Designing a minibinder against a Streptomyces DUF2220 protein

The surface we are covering is an exposed strand, a helix on either side of it and some neighboring loops. It belongs to a DUF2220 domain-containing protein from an unclassified Streptomyces, and our sequence may be just one domain. Every structure is a computational estimate, as is every gain, loss or neutral effect.

Here is the target: MAQLSCCAASVEPECVRLSNTVFVLENETTYLSLPPVRDAIAILGSGYAATLLRHLTWLNDVNLCYWGDIDTHGFAILDQVRAMFPHTTSLLMDRATLLAHESHWGEERTQARSGLTHLTPDEAQLDQDLRTGTYRRHLRLEQERISITAIRSIL

And here is our 66-residue starting minibinder: MKKEYSENIRVQLPENGEEIPLILFGGDEPESEEEEVEFLRALYRRMFPGMTDEEIDKAIEKIFEQ

The predicted pose of the binder on its target:
């Protein structure tokens, strides 16, 4: 199975190299942990990421990957990005990643509003488990806490 | 592993003037300013197909002021 759908293509001679892979990141410094993608672009996804991103219509033509915290705010931002760009995939925001990093679990002081409608079934179930405290009350895993081993396994 | 070259730029949206930070990484360092400018022109044409060459040139000048 392909580990990363966001690989960049090589450029021909005399052509400027432009990545077909764009990462939307919740935190500015986490691009340093991304897989080695040739000529990649990362865009900082703040609380207004969905609003500003709609103006970048070229994102419809790229492999678009969102990576944020495993917490209700991270899923809320993913939901907003996917509402604008339905082909958006999530990176390392799954149950396996959460459970593999229990020693780094933290607390999301205030959870985001519910009612997200643009998550996959697996993403929605994980978001719901965070809200109901299935594993721990107000559980979060910050993307900065994810091990380099886990990041490399998706290459 | 990431490539050594990275560049942070701020891209101004033509519709409202708000800026979006972009991080370019994983590429080879450009060999000249001319090569870097040509890369940025291609990027802007992809991002904003409706921008004129004059608008793109002004946007690139602003990036070099950063």
């Amino acid at each position: 199975m392909a580990q990363l759908s966001c690989c960049a293509a090589s450029v021909e001679p005399e052509c400027v190299r432009l990545s077909n892979t764009v990462f939307v990141l919740e935190n500015e410094t986490t691009y340093l942990s991304l897989p080695p993608v040739r000529d990649a672009i990362a865009i900082l996804g703040s609380g207004y990421a969905a609003t500003l991103l709609r103006h970048l219509t070229w994102l419809n033509d790229v492999n678009l990957c969102y990576w944020g915290d495993i917490d209700t705010h991270g899923f809320a931002i993913l939901d907003q990005v996917r509402a604008m760009f339905p082909h958006t995939t999530s990176l390392l925001m799954d149950r396996a990643t959460l459970l593999a990093h229990e020693s780094h679990w933290g607390e999301e002081r205030t959870q985001a509003r519910s009612g997200l409608t643009h998550l996959t079934p697996d993403e929605a179930q994980l978001d719901q488990d965070l809200r109901t405290g299935t594993y721990r009350r107000h559980l979060r895993l910050e993307q900065e806490r994810i091990s380099i081993t886990a990041i490399r396994s998706i290459l | 592993m990431k490539k050594e070259y990275s560049e942070n730029i701020r891209v101004q949206l033509p519709e409202n003037g708000e800026e979006i930070p972009l991080i370019l990484f994983g590429g080879d360092e450009p060999e000249s300013e001319e090569e870097e400018v040509e890369f940025l022109r291609a990027l802007y044409r992809r991002m904003f197909p409706g921008m004129t060459d004059e608008e793109i040139d002004k946007a690139i000048e602003k990036i070099f002021e950063q």

The binder's second strand pairs with the target strand running from Ala40 to Leu44. Its first helix lies over the target's Val16, Leu18 and Trp58, while other side chains reach the target's Tyr31, Leu52, His55 and Leu56. We compare each mutant with the template, the best design so far. Substitutions always refer to the binder.

1. G26S/G27D/F39R outperforms the starting design in silico and becomes the template. Binder Asp27 makes a salt bridge with target Arg38, though it also sits near the like-charged Asp39. Position 26 loses its backbone hydrogen bond to that aspartate, and Arg39 only grazes target Val16, where phenylalanine covered Val16 and Leu18. Meanwhile, binder Pro21 gains a backbone bond to target Leu44, and Leu22 one to target Tyr31. The new polar contacts may outweigh the lost packing, but we cannot credit any one substitution.

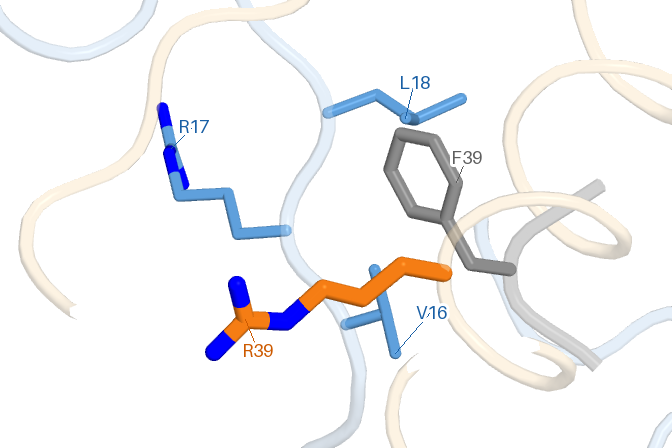
F39R beside target Val16, Arg17 and Leu18, with the old side chain gray, the new one orange and the target's residues blue. Each close-up shows one of several predicted models, with close polar atoms joined by dashes; the description keeps to bonds found in a majority of the models.

2. I20V/R46N/F48Y underperforms by a wide margin in silico, with no reliable binding mode. In the template, Ile20 rests on target Leu52 and Leu56, and Phe48 on Leu56. Arg46 lies against target Leu18 and Trp58 and hydrogen-bonds to the Ser19 backbone. Shortening two of these side chains could remove support, though their effects are inseparable here.

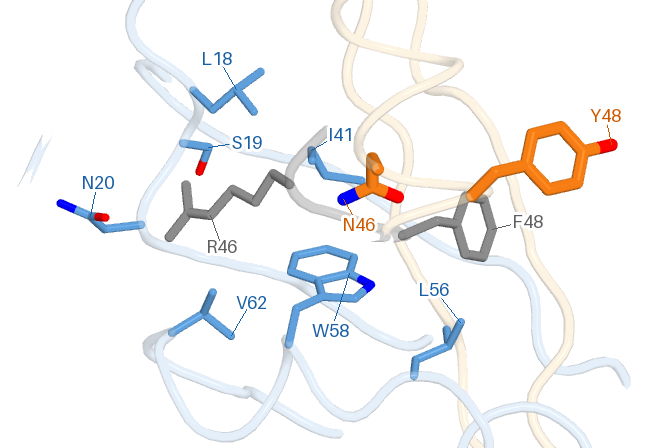
R46N and F48Y, overlaid on the template's pose, near target Leu18, Ser19, Leu56 and Trp58.

3. With I20E/L24R/F48E, the mutant falls far below the template in silico and cannot be placed with confidence. Charges replace the side chains that cover target Leu52, Leu56 and Ile41. Burying a charge against hydrocarbon is costly, which probably explains the result.

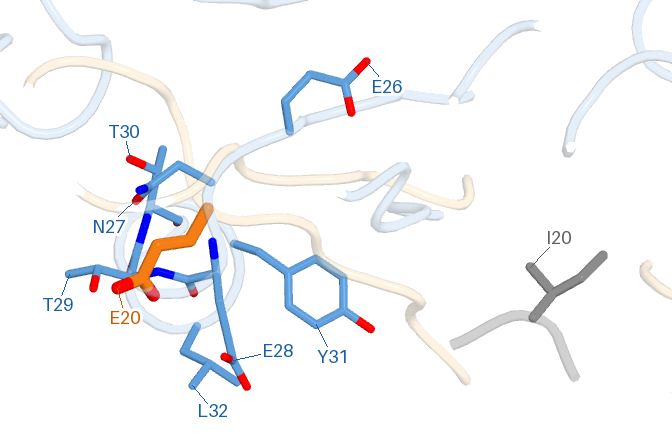
I20E, superimposed on the template's pose, with target Glu26, Glu28 and Tyr31.

4. P21R outperforms the template in silico, so we carry it forward. Arginine keeps the packing and backbone hydrogen bond that proline had with target Leu44, and adds a salt bridge to target Glu28. Binder Phe25 also picks up target Val37. This substitution comes alone, so the gain is its own, and the charge pair is a likely reason.

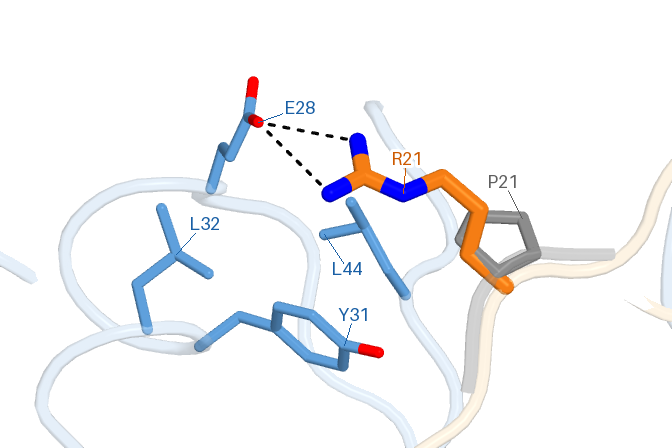
P21R among target Glu28, Tyr31, Leu32 and Leu44.

5. E38A performs about level with the template in silico and is not adopted. The glutamate, on the binder's first helix, only brushes target Val16. Alanine meets target Val11, while binder Leu22 loses contact with target Ile41. The acid seems to contribute little.

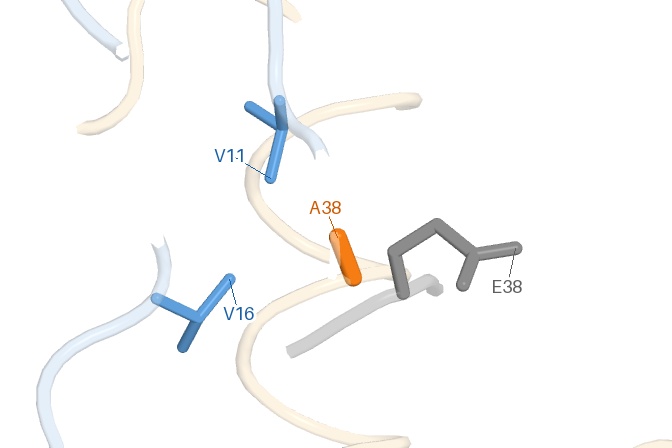
E38A next to target Val11 and Val16.

6. E15K/I20R/L22M underperforms severely in silico, and no dependable pose emerges. Binder Glu15 hardly reaches target His55, and methionine preserves the nonpolar character of Leu22, which sits on target Ile41 and Ile43. That makes Arg20, a charge replacing the contact with target Leu52 and Leu56, the main suspect, though it is not isolated.

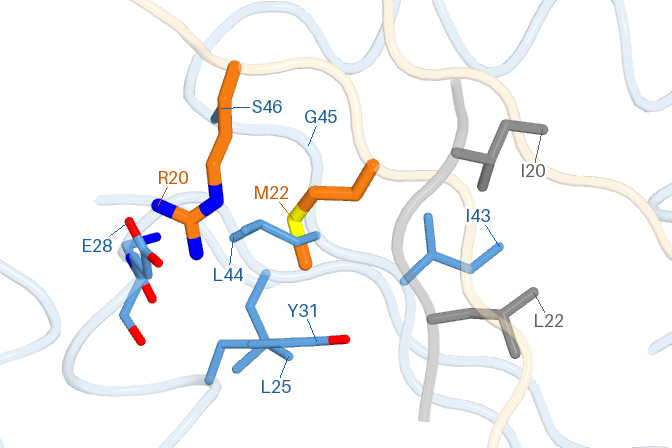
I20R and L22M, laid over the template's pose, near target Glu28, Tyr31, Ile43 and Leu44.

7. For L24P/F25L/D27E, we see a large drop in silico and no trustworthy complex. Binder Leu24 normally covers target Ile41, Phe25 nestles among target Leu34, Pro36, Val37 and Ala40, and Asp27 pairs with target Arg38. Proline may distort the pairing strand, while the other substitutions alter the fit beside it.

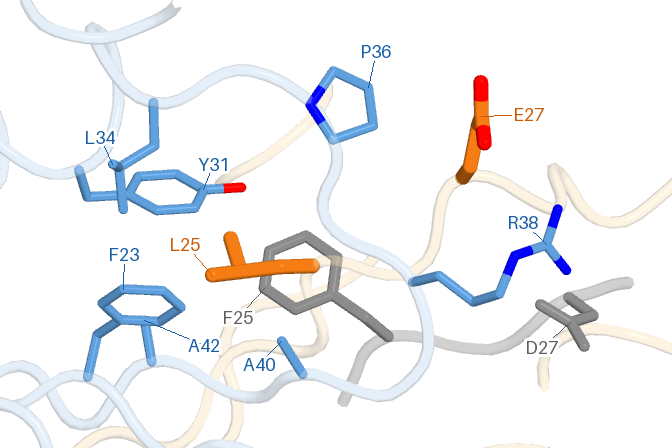
F25L and D27E with target Leu34, Pro36, Arg38 and Ala40.

8. L22R/S26L/L43F greatly underperforms in silico, leaving its position on the target uncertain. Binder Ser26 has no lasting contact, and Leu43 only skims target Leu18 and Ile41. Leu22 has the most to lose, since arginine is a poor chemical match for target Ile41 and Ile43, but the other, bulkier replacements could contribute.

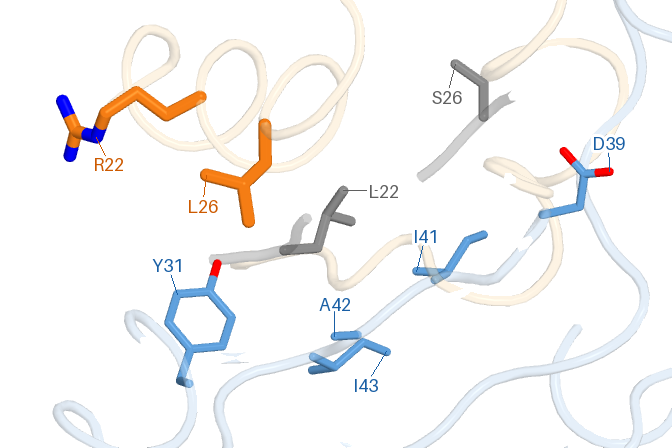
L22R and S26L, overlaid on the template's pose, beside target Asp39, Ile41 and Ile43.

9. L22Y underperforms drastically in silico and yields no convincing pose. Here one substitution is enough. Leucine lies on target Ile41 and Ile43, with its backbone bonded to target Tyr31. A rigid ring tipped with a hydroxyl may be too large or too polar for that space.

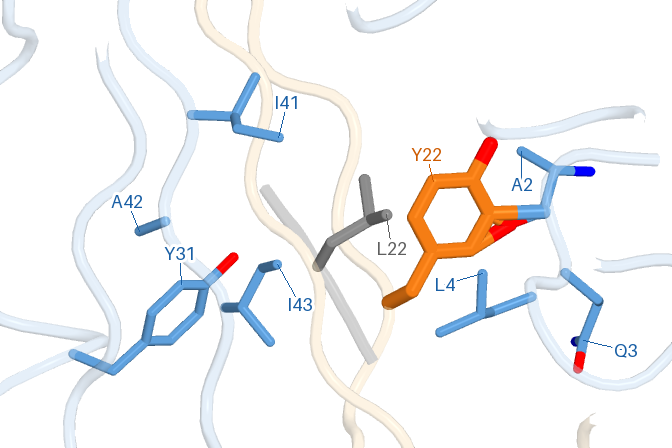
L22Y against target Tyr31, Ile41, Ala42 and Ile43.

10. N8Y/E19L/E38A roughly matches the template in silico, and we leave it aside. Binder Tyr8 leans on target Tyr31, which asparagine only grazed. Leu19 loses glutamate's faint contact with target Leu52, and Ala38 just brushes target Val11 and Val16. The binder's Arg21 and Ile23 also gain packing, yet these additions bring no net benefit.

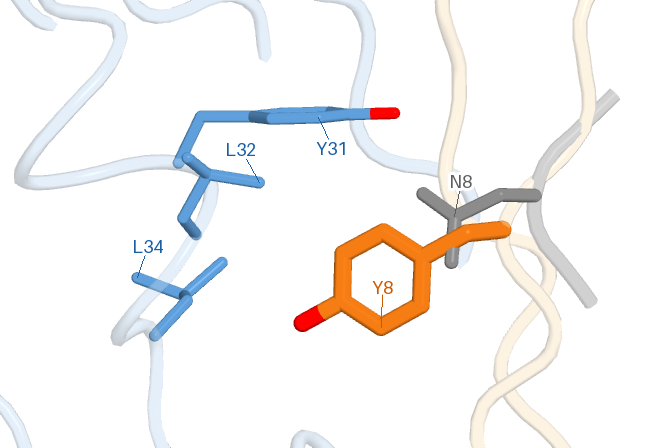
N8Y near target Tyr31, Leu32 and Leu34.

11. R21V underperforms in silico, so arginine stays. Valine keeps the packing and backbone bond with target Leu44 but cannot form a salt bridge with target Glu28. Binder Leu22 also loses its bond to target Tyr31, and Phe25 slips off target Pro36 and Val37, despite new packing elsewhere. With both proline and valine trailing arginine, the charge pair looks valuable.

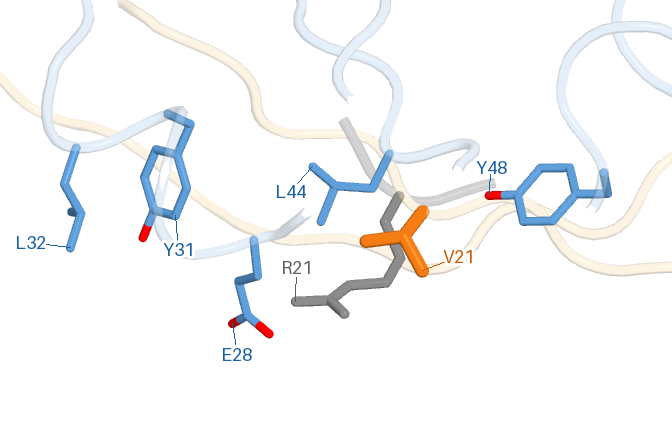
R21V with target Glu28, Tyr31 and Leu44.

12. L22M/E33V/E38A outperforms the template in silico and takes its place. Met22 retains leucine's contacts with target Tyr31, Ile41 and Ile43, and binder Arg21 now also lies against Tyr31. Position 33 has no stable contact before or after, and position 38 still only skims target Val16. The contacts do little to explain the gain. E38A alone was neutral, so flexible methionine, Val33 or the combination may be responsible.

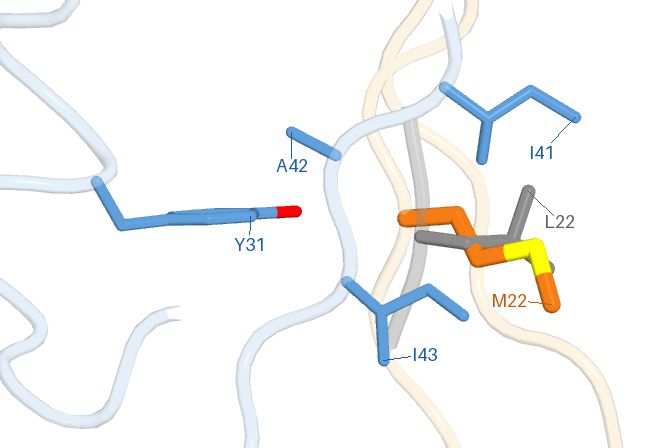
L22M beside target Tyr31, Ile41, Ala42 and Ile43.

13. L13D/I20Q/M47F falls well short of the new template in silico, without a credible binding mode. Polar groups replace Leu13, which rests on target His55, and Ile20, on target Leu52 and Leu56. A rigid ring replaces Met47 against target Trp58. Lost nonpolar packing along this helix is a plausible cause.

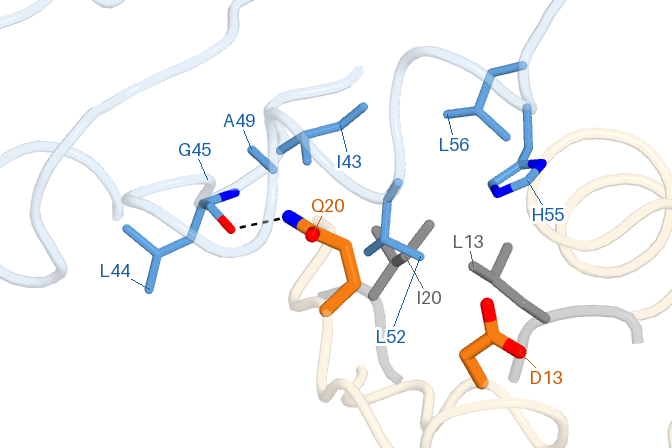
I20Q and L13D facing target Leu52, His55 and Leu56.

14. In silico, E15M/N16S/F25P underperforms heavily, and its placement is unresolved. Binder Glu15 and Asn16 make only glancing contact with target His55. Phe25, however, both fills a nonpolar pocket and hydrogen-bonds through its backbone to target Ala40. Proline lacks the ring's reach and has no amide hydrogen, making it the likeliest culprit.

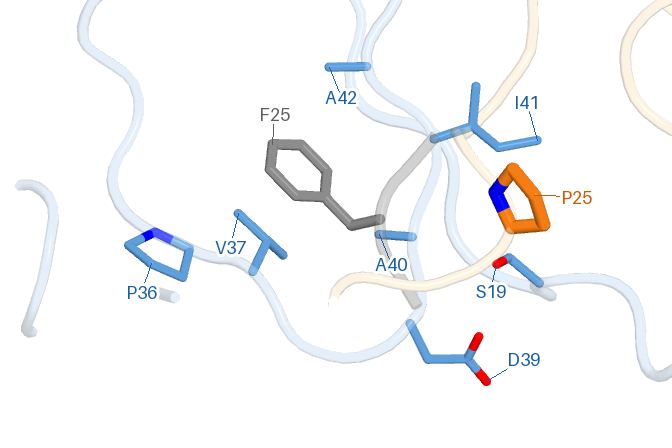
F25P, superimposed on the template's pose, near target Pro36, Val37, Ala40 and Ala42.

15. I23Q/F25L/R46K also underperforms by a large margin in silico, although it does have a pose. Gln23 keeps its backbone bond to target Ala42 and adds hydrogen bonds to target Tyr31. Leu25 still occupies its pocket, losing target Pro36 but gaining others, including Phe23. Lys46, though, barely reaches target Ser19 and Trp58, giving up arginine's packing and its bonds to Ser19 and Asn20. That loss may dominate, so preserving charge may not be enough.

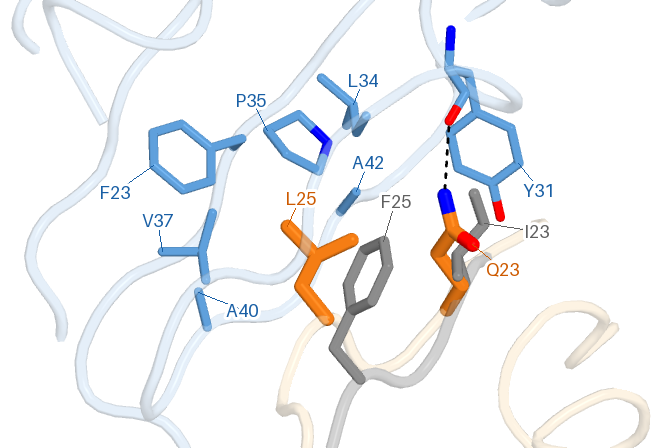
F25L and I23Q among target Phe23, Tyr31, Leu34, Val37 and Ala42.

16. D28E makes no appreciable difference in silico, and the template stands. Neither acid has a persistent target contact from this binder loop, which fits a neutral result. Binder Lys2 comes near target Arg38 without an evident penalty.

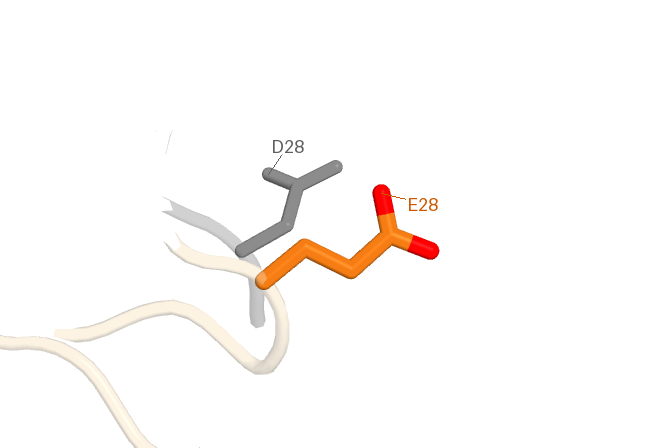
D28E, with no target residue close enough to be drawn.

17. E4D performs on a par with the template in silico and is not kept. Both side chains rest against target Pro36, so this contact apparently tolerates a shorter acid.

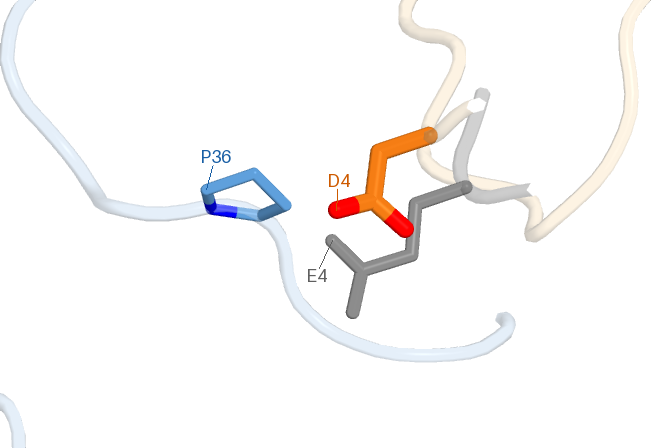
E4D next to target Pro36.

18. L13N/N16Y/M22R sharply underperforms in silico, with no reliable pose. Asparagine replaces the leucine on target His55, and tyrosine enlarges a loop residue that scarcely meets that histidine. Arg22 again brings a charge to the position facing target Ile41 and Ile43. This echoes the earlier arginine mutant, though neither tests it alone.

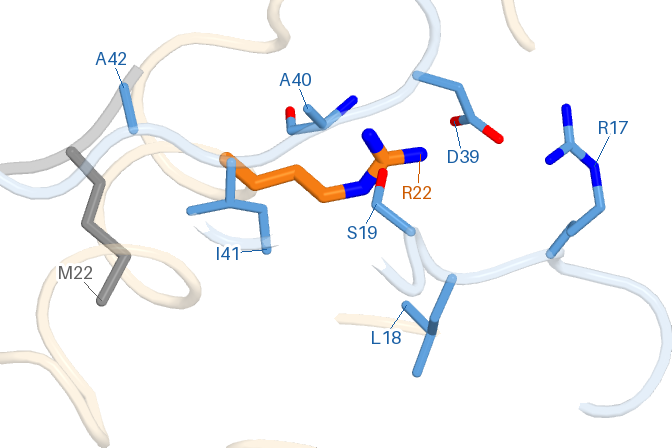
M22R, laid over the template's pose, near target Leu18, Ala40, Ile41 and Ala42.

Our best design is therefore mutant 12, which carries P21R/L22M/G26S/G27D/E33V/E38A/F39R. It far outperforms the starting design in silico, and its interface is predicted with confidence.

Its sequence is: MKKEYSENIRVQLPENGEEIRMILFSDDEPESVEEEVARLRALYRRMFPGMTDEEIDKAIEKIFEQ

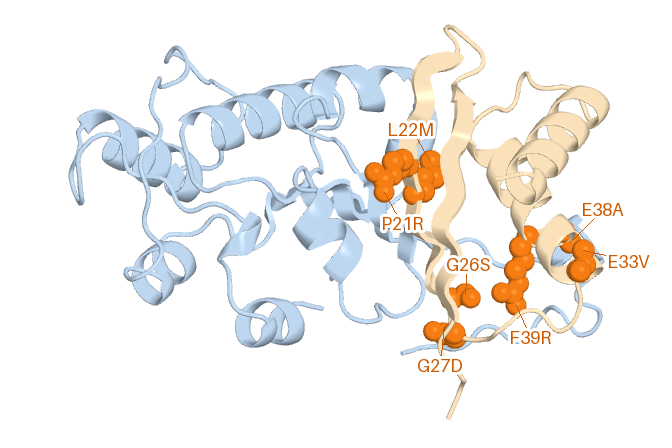
The whole final complex, with the target pale blue, the binder pale orange and side chains that differ from the start as orange spheres.

So what does this target want? The predictions favor a binder strand whose positions 21, 23 and 25 pair through the backbone with target Leu44, Ala42 and Ala40. They favor arginine at 21, reaching target Glu28, and leucine or methionine at 22, over target Ile41 and Ile43. Those preferences have the support of single substitutions.

The remaining advice rests on combined substitutions and modelled contacts. Keep binder Ile20 on target Leu52 and Leu56, Ile23 on Tyr31, Leu24 on Ile41, and Phe25 in the pocket by Leu34 and Val37. Keep binder Leu13 on target His55 and Met47 on Trp58. At 46, the predictions favor arginine, which packs on target Leu18 and Trp58 while bonding to Ser19 and Asn20. Binder positions 4, 28 and 38 look more forgiving, and the salt bridge from Asp27 is absent from the final model.

Above all, the predictions argue against tyrosine at 22, proline at 24 or 25, and charged or polar side chains at 13, 20, 22 and 24, where the binder meets the target through nonpolar packing.